How does a small protein hold on to a surface that is partly oily and partly charged? This site, on a branched-chain-amino-acid aminotransferase from Clostridia, sets leucines and prolines among acids and arginines. A binder gains by hiding nonpolar surface from water, but pays for any polar group it buries without a partner.

Target sequence: MPAAVVYFNGSLRPLTETAINPADPGFLYGAGLFETIRIEDGRALFLTEHLDRLTSSSRRLGWPVPDSSGLPAAIQATIAANQVTTGRGRLNFFQGSQGYNLMFTAENGLPYTPEDYREGYRAAIVTICRNQHSPLAGLKTMNYLENLLAMAEAREKGAREALLLNLDGYLAEGSRSNLFIIREDTLFTPDLASGPLPGLARSRVLKLAAALGLTVKEEPLKPKALLAAGEAFLTNSLMEILPLTWVDGRPIGNGRPGPVTTLLRSRYQDEKAALRG

Starting binder: MSDFDELSKLKLKALKFYRKTGDLDEVRKEIYEFLKDNPDFTEDDAEEVLDWIRDFKEDLTKDK

Folding the sequences together gives this model.
């Protein structure tokens, strides 16, 4: 097997021959954006939506827009060169010493097992807050240390995900995920003003649930609403829909994945398959 | 078999009814009345809906 191959600034090259300049502001200050992309059957899923979000985020920061005209082909070539079938890609766009760097890496494997979906995740509400007033609110930036510290706090409490409150005490999101709760026939998720990332999987779930006739509400949610919910789940592009069954040692509902969560996950898979066909 | 979306809507309606009644026999009656007016749905669809609720029956009743 050849060494891992990366896309870097217009070309594919071996990882061992690829260096990031240590003077780059992306490294020094975290001046960068990223996308995490699910790969199935050797293809990047929802790539257009990922690139659109990257472009929109770049414009919001006043940065150059990454050149996306040849990028999808380069991403697919990188996936093929690494022989990735089911796994994850990471696309980084970050400030360099003389312009911007664009880098894509891909690897086999997802960090979620079938058991994770059968049992659901445990989460902890952590002390680190999401500042919904930050100019970075709603952006997927390389300024990620707060998320890592949130996850470390959650892990210390025996949890697999951290849930962050915003400065007003409302639930915002997980450290790597968006949060949904179900009460009776209504699906709730924190509104964007609460400070979560506008996740691509989150958006797909909102549209899917509405199409199935569920009442859908985006609004501020207190922790007590989560603890009183019948079901809860987390979303991101890699996990898609993953049940959330315990928070701070207390069960959500009966502590097992619920029927609405399971139905939404099944329909998410069907819609994904229909888009490829 | 009917459209995946339409079957999913029936499942959600049936689940709502089951949560109110706690009685799968009442849900069965309601679904089979629905079939009379909705010929695109089959008895296989009805049984799929009932099986789906049955898979979660223990969980749903424990919340009471």
């Amino acid at each position: 097997m050849p060494a891992a191959v990366v896309y870097f600034n217009g070309s594919l090259r071996p990882l061992t021959e690829t260096a990031i300049n240590p003077a780059d502001p992306g490294f020094l200050y975290g001046a960068g954006l990223f996308e995490t992309i699910r790969i199935e059957d050797g293809r990047a899923l929802f790539l257009t939506e990922h690139l659109d979000r990257l472009t929109s985020s770049s414009r919001r920061l006043g940065w150059p827009v990454p050149d996306s005209s040849g990028l999808p082909a380069a991403i697919q070539a990188t996936i093929a060169a690494n022989q990735v079938t089911t796994g994850r890609g990471r696309l980084n766009f970050f400030q360099g010493s003389q312009g911007y760097n664009l880098m894509f890496t891909a690897e086999n494997g997802l960090p979620y097992t079938p058991e994770d979906y059968r049992e659901g995740y445990r989460a902890a509400i952590v002390t680190i807050c999401r500042n919904q007033h930050s100019p970075l609110a709603g952006l997927k930036t390389m300024n990620y240390l707060e998320n890592l510290l949130a996850m470390a706090e959650a892990r210390e409490k025996g949890a697999r995900e951290a849930l962050l409150l915003n400065l007003d005490g409302y639930l915002a999101e997980g450290s790597r995920s968006n949060l949904f709760i179900i009460r009776e026939d209504t699906l709730f998720t924190p509104d964007l003003a609460s400070g979560p990332l506008p996740g691509l999987a989150r958006s797909r779930v909102l549209k899917l649930a509405a199409a199935l006739g569920l009442t859908v509400k985006e609004e501020p949610l207190k922790p007590k609403a989560l603890l009183a919910a019948g079901e809860a789940f987390l979303t991101n592009s890699l996990m898609e829909i993953l049940p959330l069954t315990w928070v701070d040692g207390r069960p959500i509902g009966n502590g097992r994945p619920g029927p609405v969560t399971t139905l939404l996950r099944s329909r998410y898979q069907d819609e994904k398959a229909a888009l490829r066909g | 078999m009917s459209d995946f979306d339409e079957l999913s809507k029936l499942k959600l309606k049936a689940l709502k009814f089951y949560r109110k009644t706690g009685d799968l026999d009442e849900v069965r009656k309601e679904i089979y009345e629905f079939l009379k007016d909705n010929p695109d749905f089959t008895e296989d669809d009805a049984e799929e809906v009932l099986d789906w609720i049955r898979d979660f029956k223990e969980d749903l009743t424990k919340d009471k």

The binder has 64 residues, so every higher residue number belongs to the target. At the start, the binder's first helix lies against L212, L214 and L263 and forms salt bridges with R267, D185 and E231. Its third helix meets P259, T262 and the loop around N254. All structures and outcomes here are computed, not measured, so every verdict on binding is a prediction. Each step mutates the running best and is compared with it.

Step 1. What happens when D5Y, K11I, L12M and F56V are made together?

Prediction: Predicted affinity falls sharply. The variant has no reliable docked position, so only the old contacts can be read. D5 paired with target R267, K11 lay against L263, L12 nestled among L212, L214 and L263, and F56 covered G258, P259 and T262. With so much altered, no one mutation can be blamed.

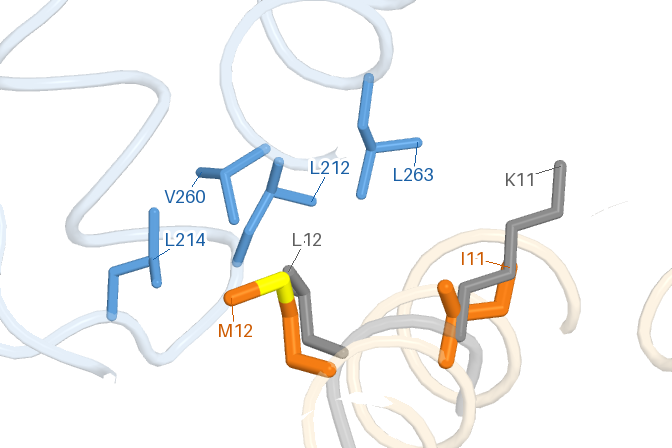
L12M and K11I are overlaid on the earlier pose near L212, L214 and L263, with old side chains gray, new ones orange and target residues blue. Here and below, any dashes link polar atoms that lie close in one sampled model; a bond that most other predictions lack is treated as absent in the text.

Step 2. How does the starting binder respond to S8M with K11I?

Prediction: There is a large fall in predicted affinity, again without a trustworthy pose. The small S8 sat against target L212, L263 and R267, where methionine may not fit. K11I could also be responsible, since it appears in both variants so far.

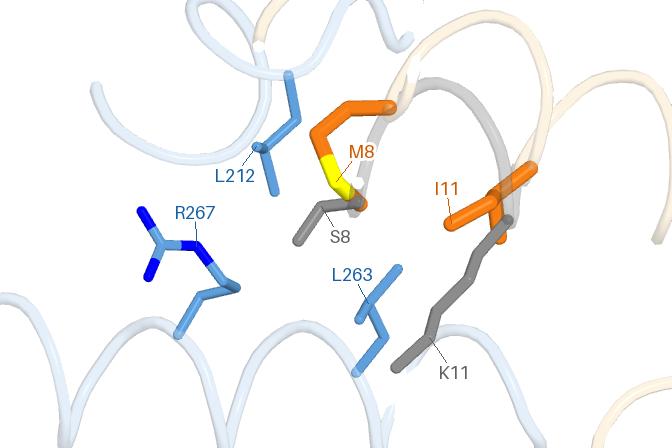
S8M and K11I are overlaid on the earlier pose beside target L212, L263 and R267.

Step 3. What do K9R and D59Q do?

Prediction: Predicted affinity rises, and this becomes the running best. R9 keeps the lysine's contact with target L212 and adds a hydrogen bond to the backbone of A211. Q59 gives up a salt bridge with R256 but still bonds to N254 and reaches the backbone of R256 and P257. Binder R19 also pairs with D185, while L60 leaves P259. The new hydrogen bonds may explain the gain, though neither mutation is tested alone.

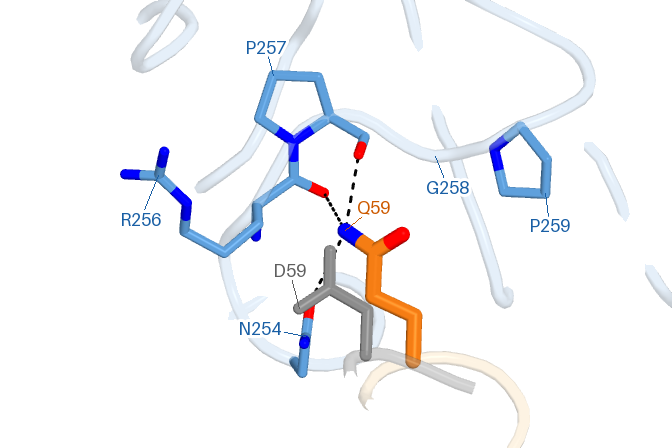
D59Q is shown with target N254, R256 and P257.

Step 4. What follows from F4K, in the first helix?

Prediction: Predicted affinity rises, so K4 joins R9 and Q59 in the running best. The phenylalanine lay against target R267 and D270, a charged patch that probably suits a lysine better than an oily ring. K4 forms a salt bridge with D270, and binder S8 gains a hydrogen bond to R267.

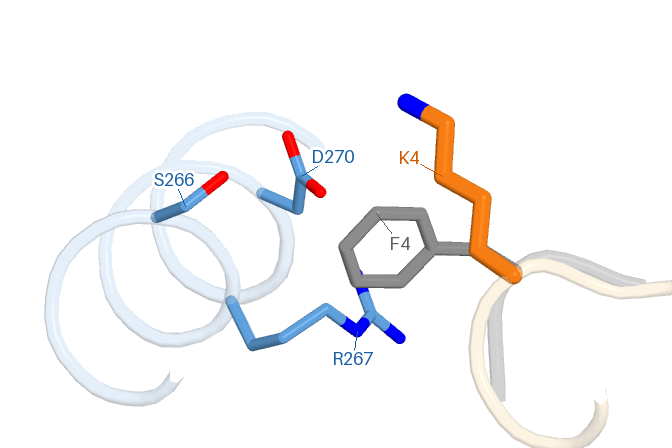
F4K is shown beside target R267 and D270.

Step 5. How does L15D fare?

Prediction: This single mutation brings a steep fall in predicted affinity. L15 rested on target P259, and with aspartate the binder finds no dependable pose. A proline ring offers nothing to compensate a carboxylate for losing its water, which likely explains the loss.

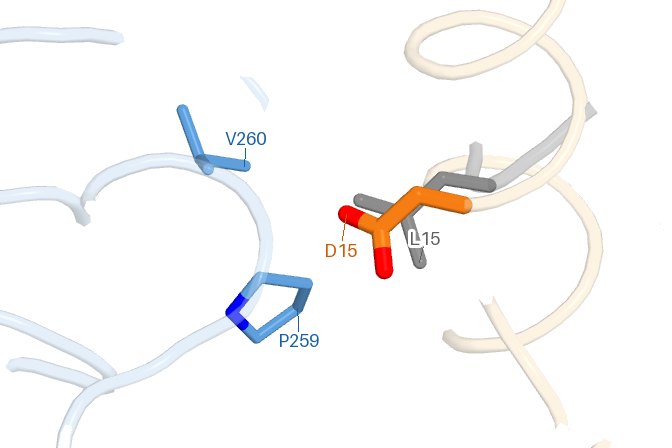
L15D is shown near target P259 and V260.

Step 6. What is the effect of L12D, K16Y, W52M and E58Y?

Prediction: Predicted affinity falls a long way, and the docking becomes uncertain. L12D puts a charge where three target leucines met the binder, making it a natural suspect. But K16Y also removes the partner of D185, and W52M takes a ring off P259 and L263. E58 only grazed N254 and R256.

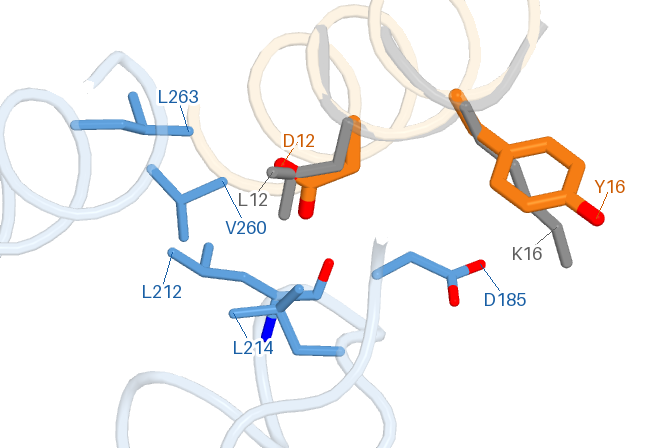
L12D and K16Y are overlaid on the earlier pose near target D185, L212, L214 and L263.

Step 7. What comes of S8G, Y18M, D40Q and W52F?

Prediction: Predicted affinity rises, and all four mutations are carried forward. F52 covers target P259 and L263 as the tryptophan did. G8 loses the serine's hydrogen bond to R267 and only brushes L212 and L263, while positions 18 and 40 stay clear of the target. K4 also loses its salt bridge, and D5 its contact with L212. Smaller residues may let the helices settle better, but the contacts do not explain the gain.

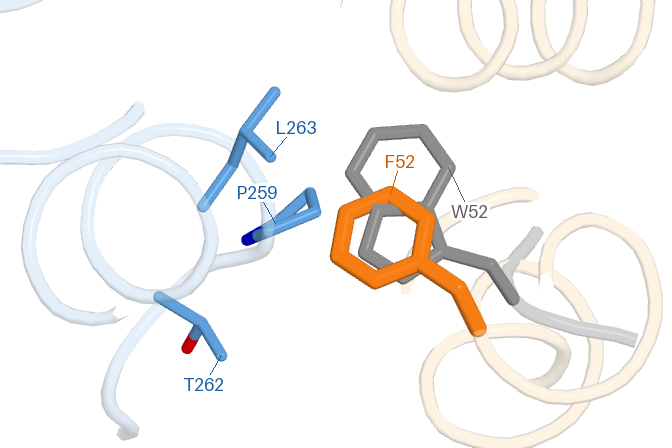
W52F is shown against target P259, T262 and L263.

Step 8. What does L15E do to this running best?

Prediction: Predicted affinity falls heavily. E15 still touches target P259 but brings its negative charge close to E231. Binder R19 loses both its salt bridge with E231 and its hydrogen bond to the backbone of E184, although K4 regains its bridge with D270. Both acids tried at position 15 thus appear ill suited to a nonpolar spot bordered by negative charge.

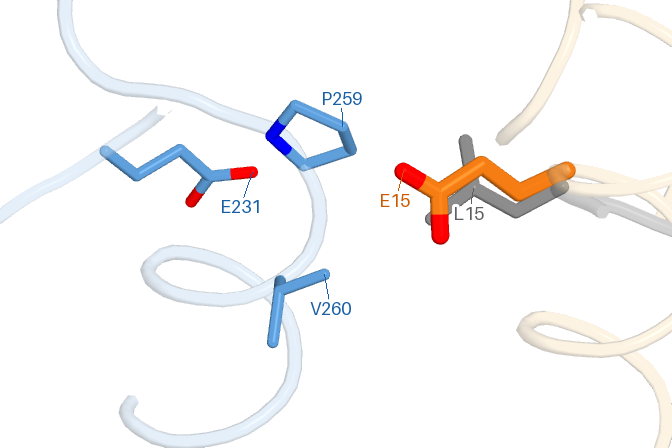
L15E is shown with target E231, P259 and V260.

Step 9. What difference does K16R make?

Prediction: Predicted affinity stays about level, and K16 is retained. In the running best the lysine touches target D185 without a salt bridge, and arginine supplies one. Such a pair may gain little over the contacts both charges already make with water.

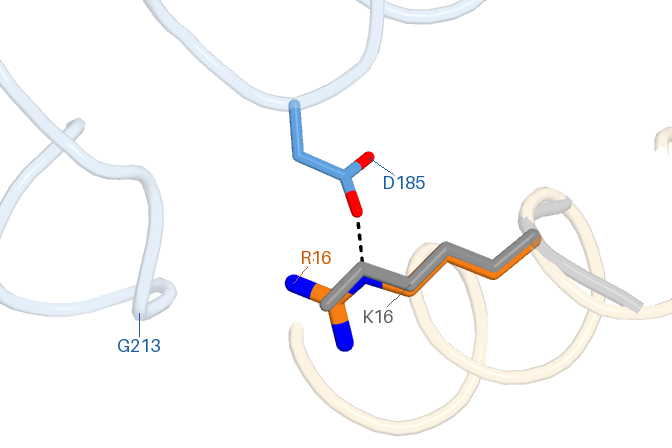
K16R is shown near target D185 and G213.

Step 10. What about the charge reversal K57E, in the third helix?

Prediction: Little changes in predicted affinity, and the running best stands. Neither side chain makes steady contact with the target, which probably explains the indifference.

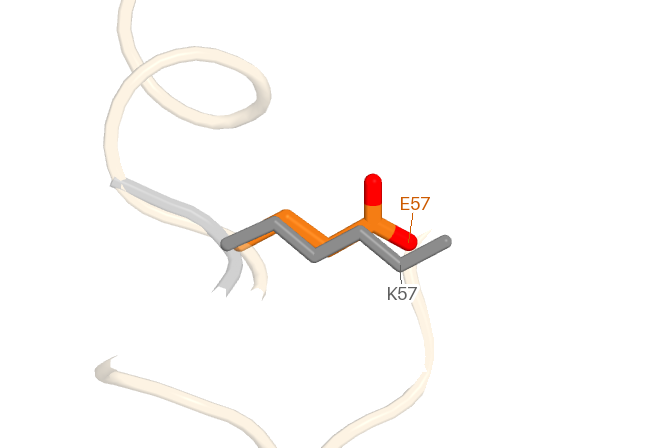
K57E is shown with no target residue close enough to draw.

Step 11. Where do R9Y, L15I, F56W and Q59G lead?

Prediction: The result is a large fall in predicted affinity. Y9 still lies on target L212 but lacks the hydrogen bond to A211. W56 keeps P259 while losing G258 and T262, and G59 lets go of N254. I15 adds a contact with V260 and K4 pairs with D270, but these apparently cannot offset the combined losses.

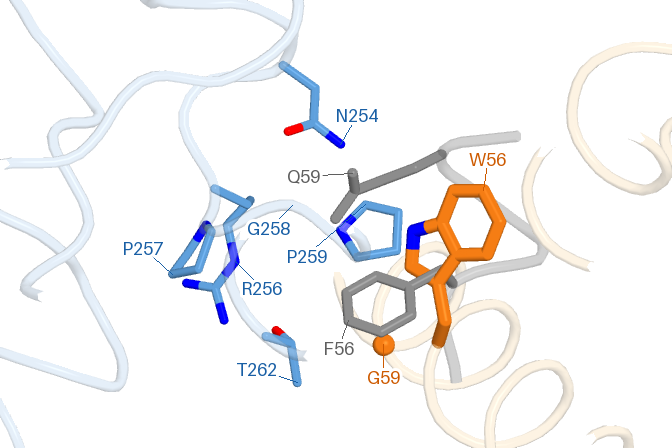
F56W and Q59G are shown with target N254, G258, P259 and T262.

Step 12. How do R9M, R19S, F52M and F56Y play out?

Prediction: Predicted affinity falls steeply, and the binder shifts on the target. M9 and S19 lack the arginines' bonds to A211, E184 and E231, and M52 only skims L263 and S266. Y56 bonds to the backbone of P257 but leaves P259. L12 slides from L212 toward P259 and V260, and K4 leaves R267 and D270. Losing several anchors at once plausibly lets the binder drift.

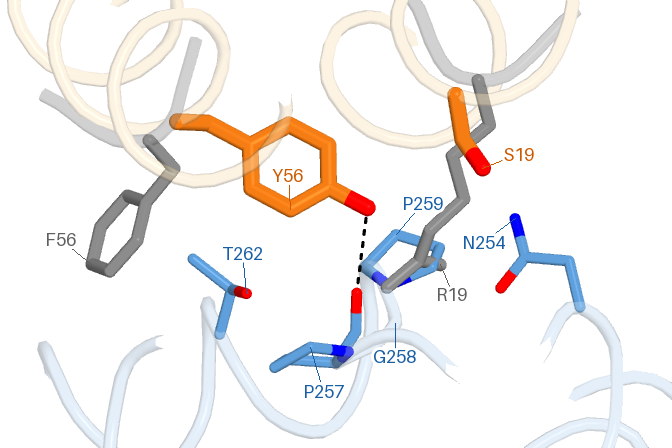
F56Y and R19S are shown with the old binder laid onto the new pose, near target P257, G258, P259 and T262.

Step 13. What does L60F change?

Prediction: Predicted affinity holds roughly steady, so L60 stays. This leucine touched target P259 in the starting design but no longer makes lasting contact, and the larger phenylalanine makes none either.

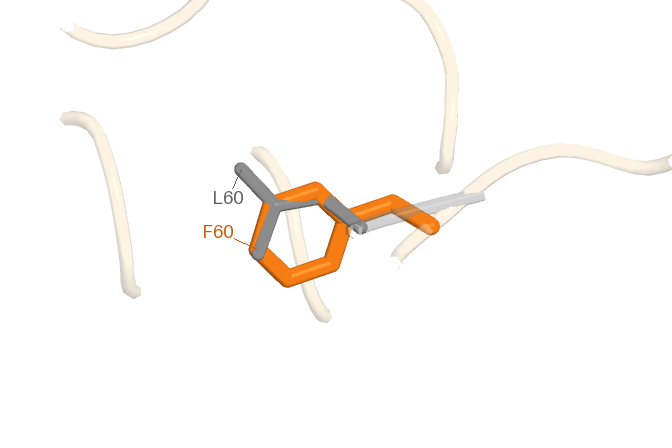
L60F is shown with no target residue within drawing range.

Step 14. What happens with K11Q and F52Y?

Prediction: Predicted affinity falls. Q11 touches target L263 as the lysine did. Y52 keeps P259 and L263 and adds a hydrogen bond to the backbone of P259, yet binder L12 loses contact with L263. The new bond may come at the expense of nonpolar packing, though the two mutations cannot be separated.

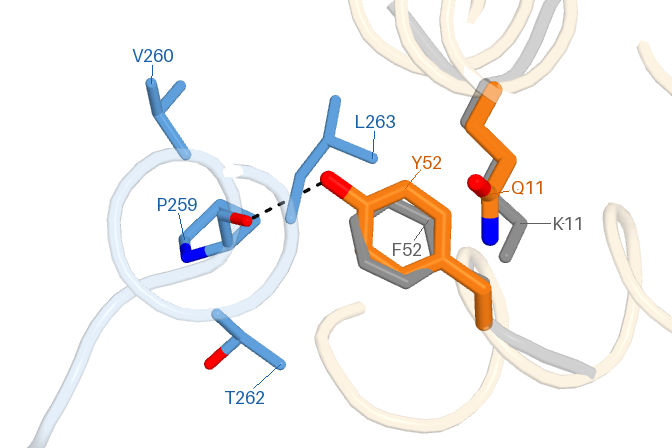
F52Y and K11Q are shown around target P259, T262 and L263.

Step 15. What is the result of R19Y with F56V?

Prediction: Down goes predicted affinity, by a wide margin. Y19 only grazes target E231 and P259, losing the arginine's salt bridge and its hydrogen bond to E184. The smaller V56 reaches P259 but not G258 or T262. L12 also comes off L212 and L263, and Q59 off N254, suggesting a general loosening that a new contact between D63 and R256 does not repair.

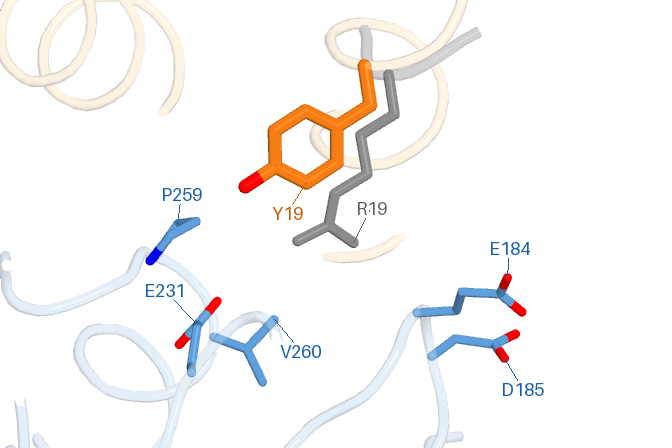
R19Y is shown near target E184, E231 and P259.

Step 16. How does the binder take M1Y, K16R, F52W and Q59V?

Prediction: Predicted affinity falls. Y1 gains a contact with target A211 and R16 pairs with D185, but W52 touches P259 without L263, V59 scarcely reaches N254, and R19 loses its bond to E184. K16R was neutral alone, so the cause more likely lies among the other three.

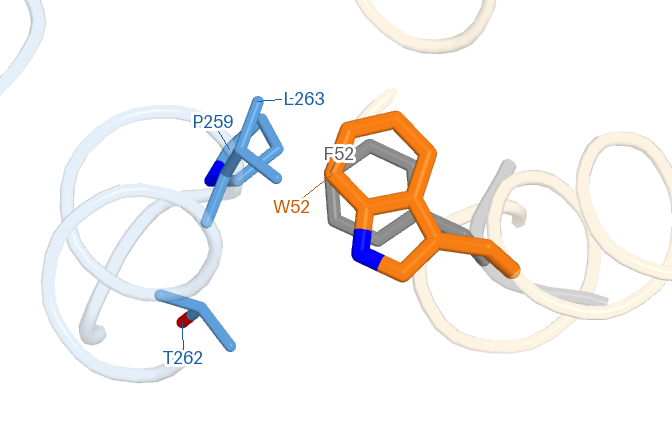
F52W is shown with target P259, T262 and L263.

Step 17. What do D5S, K16V, F52Q and Q59D bring?

Prediction: Predicted affinity falls greatly, and no credible pose emerges. D5 had paired with target R267, albeit close to the like charge of E271, while K16 touched D185 and Q59 touched N254. Replacing the F52 ring with a polar amide over P259 and L263 is a plausible cause, but it is not isolated.

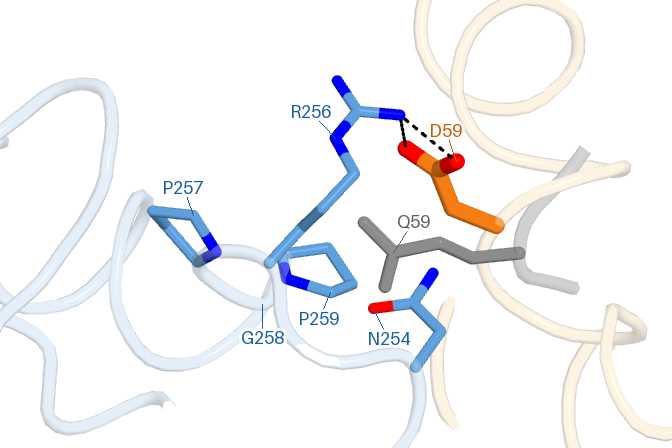
Q59D is shown beside target N254, R256 and P257.

The best design overall comes from step 7 and carries F4K, S8G, K9R, Y18M, D40Q, W52F and D59Q. Its interface is modelled with confidence, and its predicted affinity is far above that of the start.

Final binder: MSDKDELGRLKLKALKFMRKTGDLDEVRKEIYEFLKDNPQFTEDDAEEVLDFIRDFKEQLTKDK

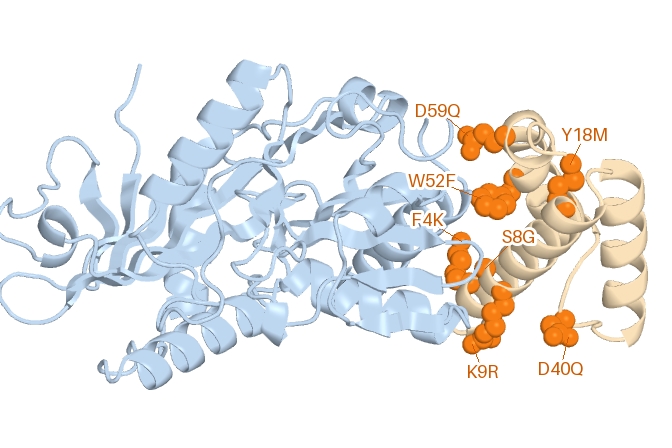
The final complex is shown with the target pale blue, the binder pale orange and side chains that differ from the start as orange spheres.

For this target, the predictions favor a nonpolar center: binder L12 among L212, L214 and L263, L15 on P259, F52 across P259 and L263, and F56 over G258, P259 and T262. The firmest warning is against an acid at position 15, where each one tested alone costs a great deal. Every replacement of L12, F52 or F56 also loses ground, though always alongside other mutations, and the same is true of K11 beside L263. Position 8 appears to prefer a small residue.

Around that center, the predictions favor polar side chains matched to their neighbors: lysine rather than phenylalanine at position 4 near D270, D5 toward R267, R9 reaching the backbone of A211, R19 joining E184 and E231, and Q59 at N254. Of these, only K4 is supported by a single mutation. Lysine and arginine serve about equally at position 16, and the changes tried at 57 and 60 matter little. An added salt bridge or hydrogen bond does not by itself promise higher predicted affinity, so the models favor polar contacts that leave the central packing intact.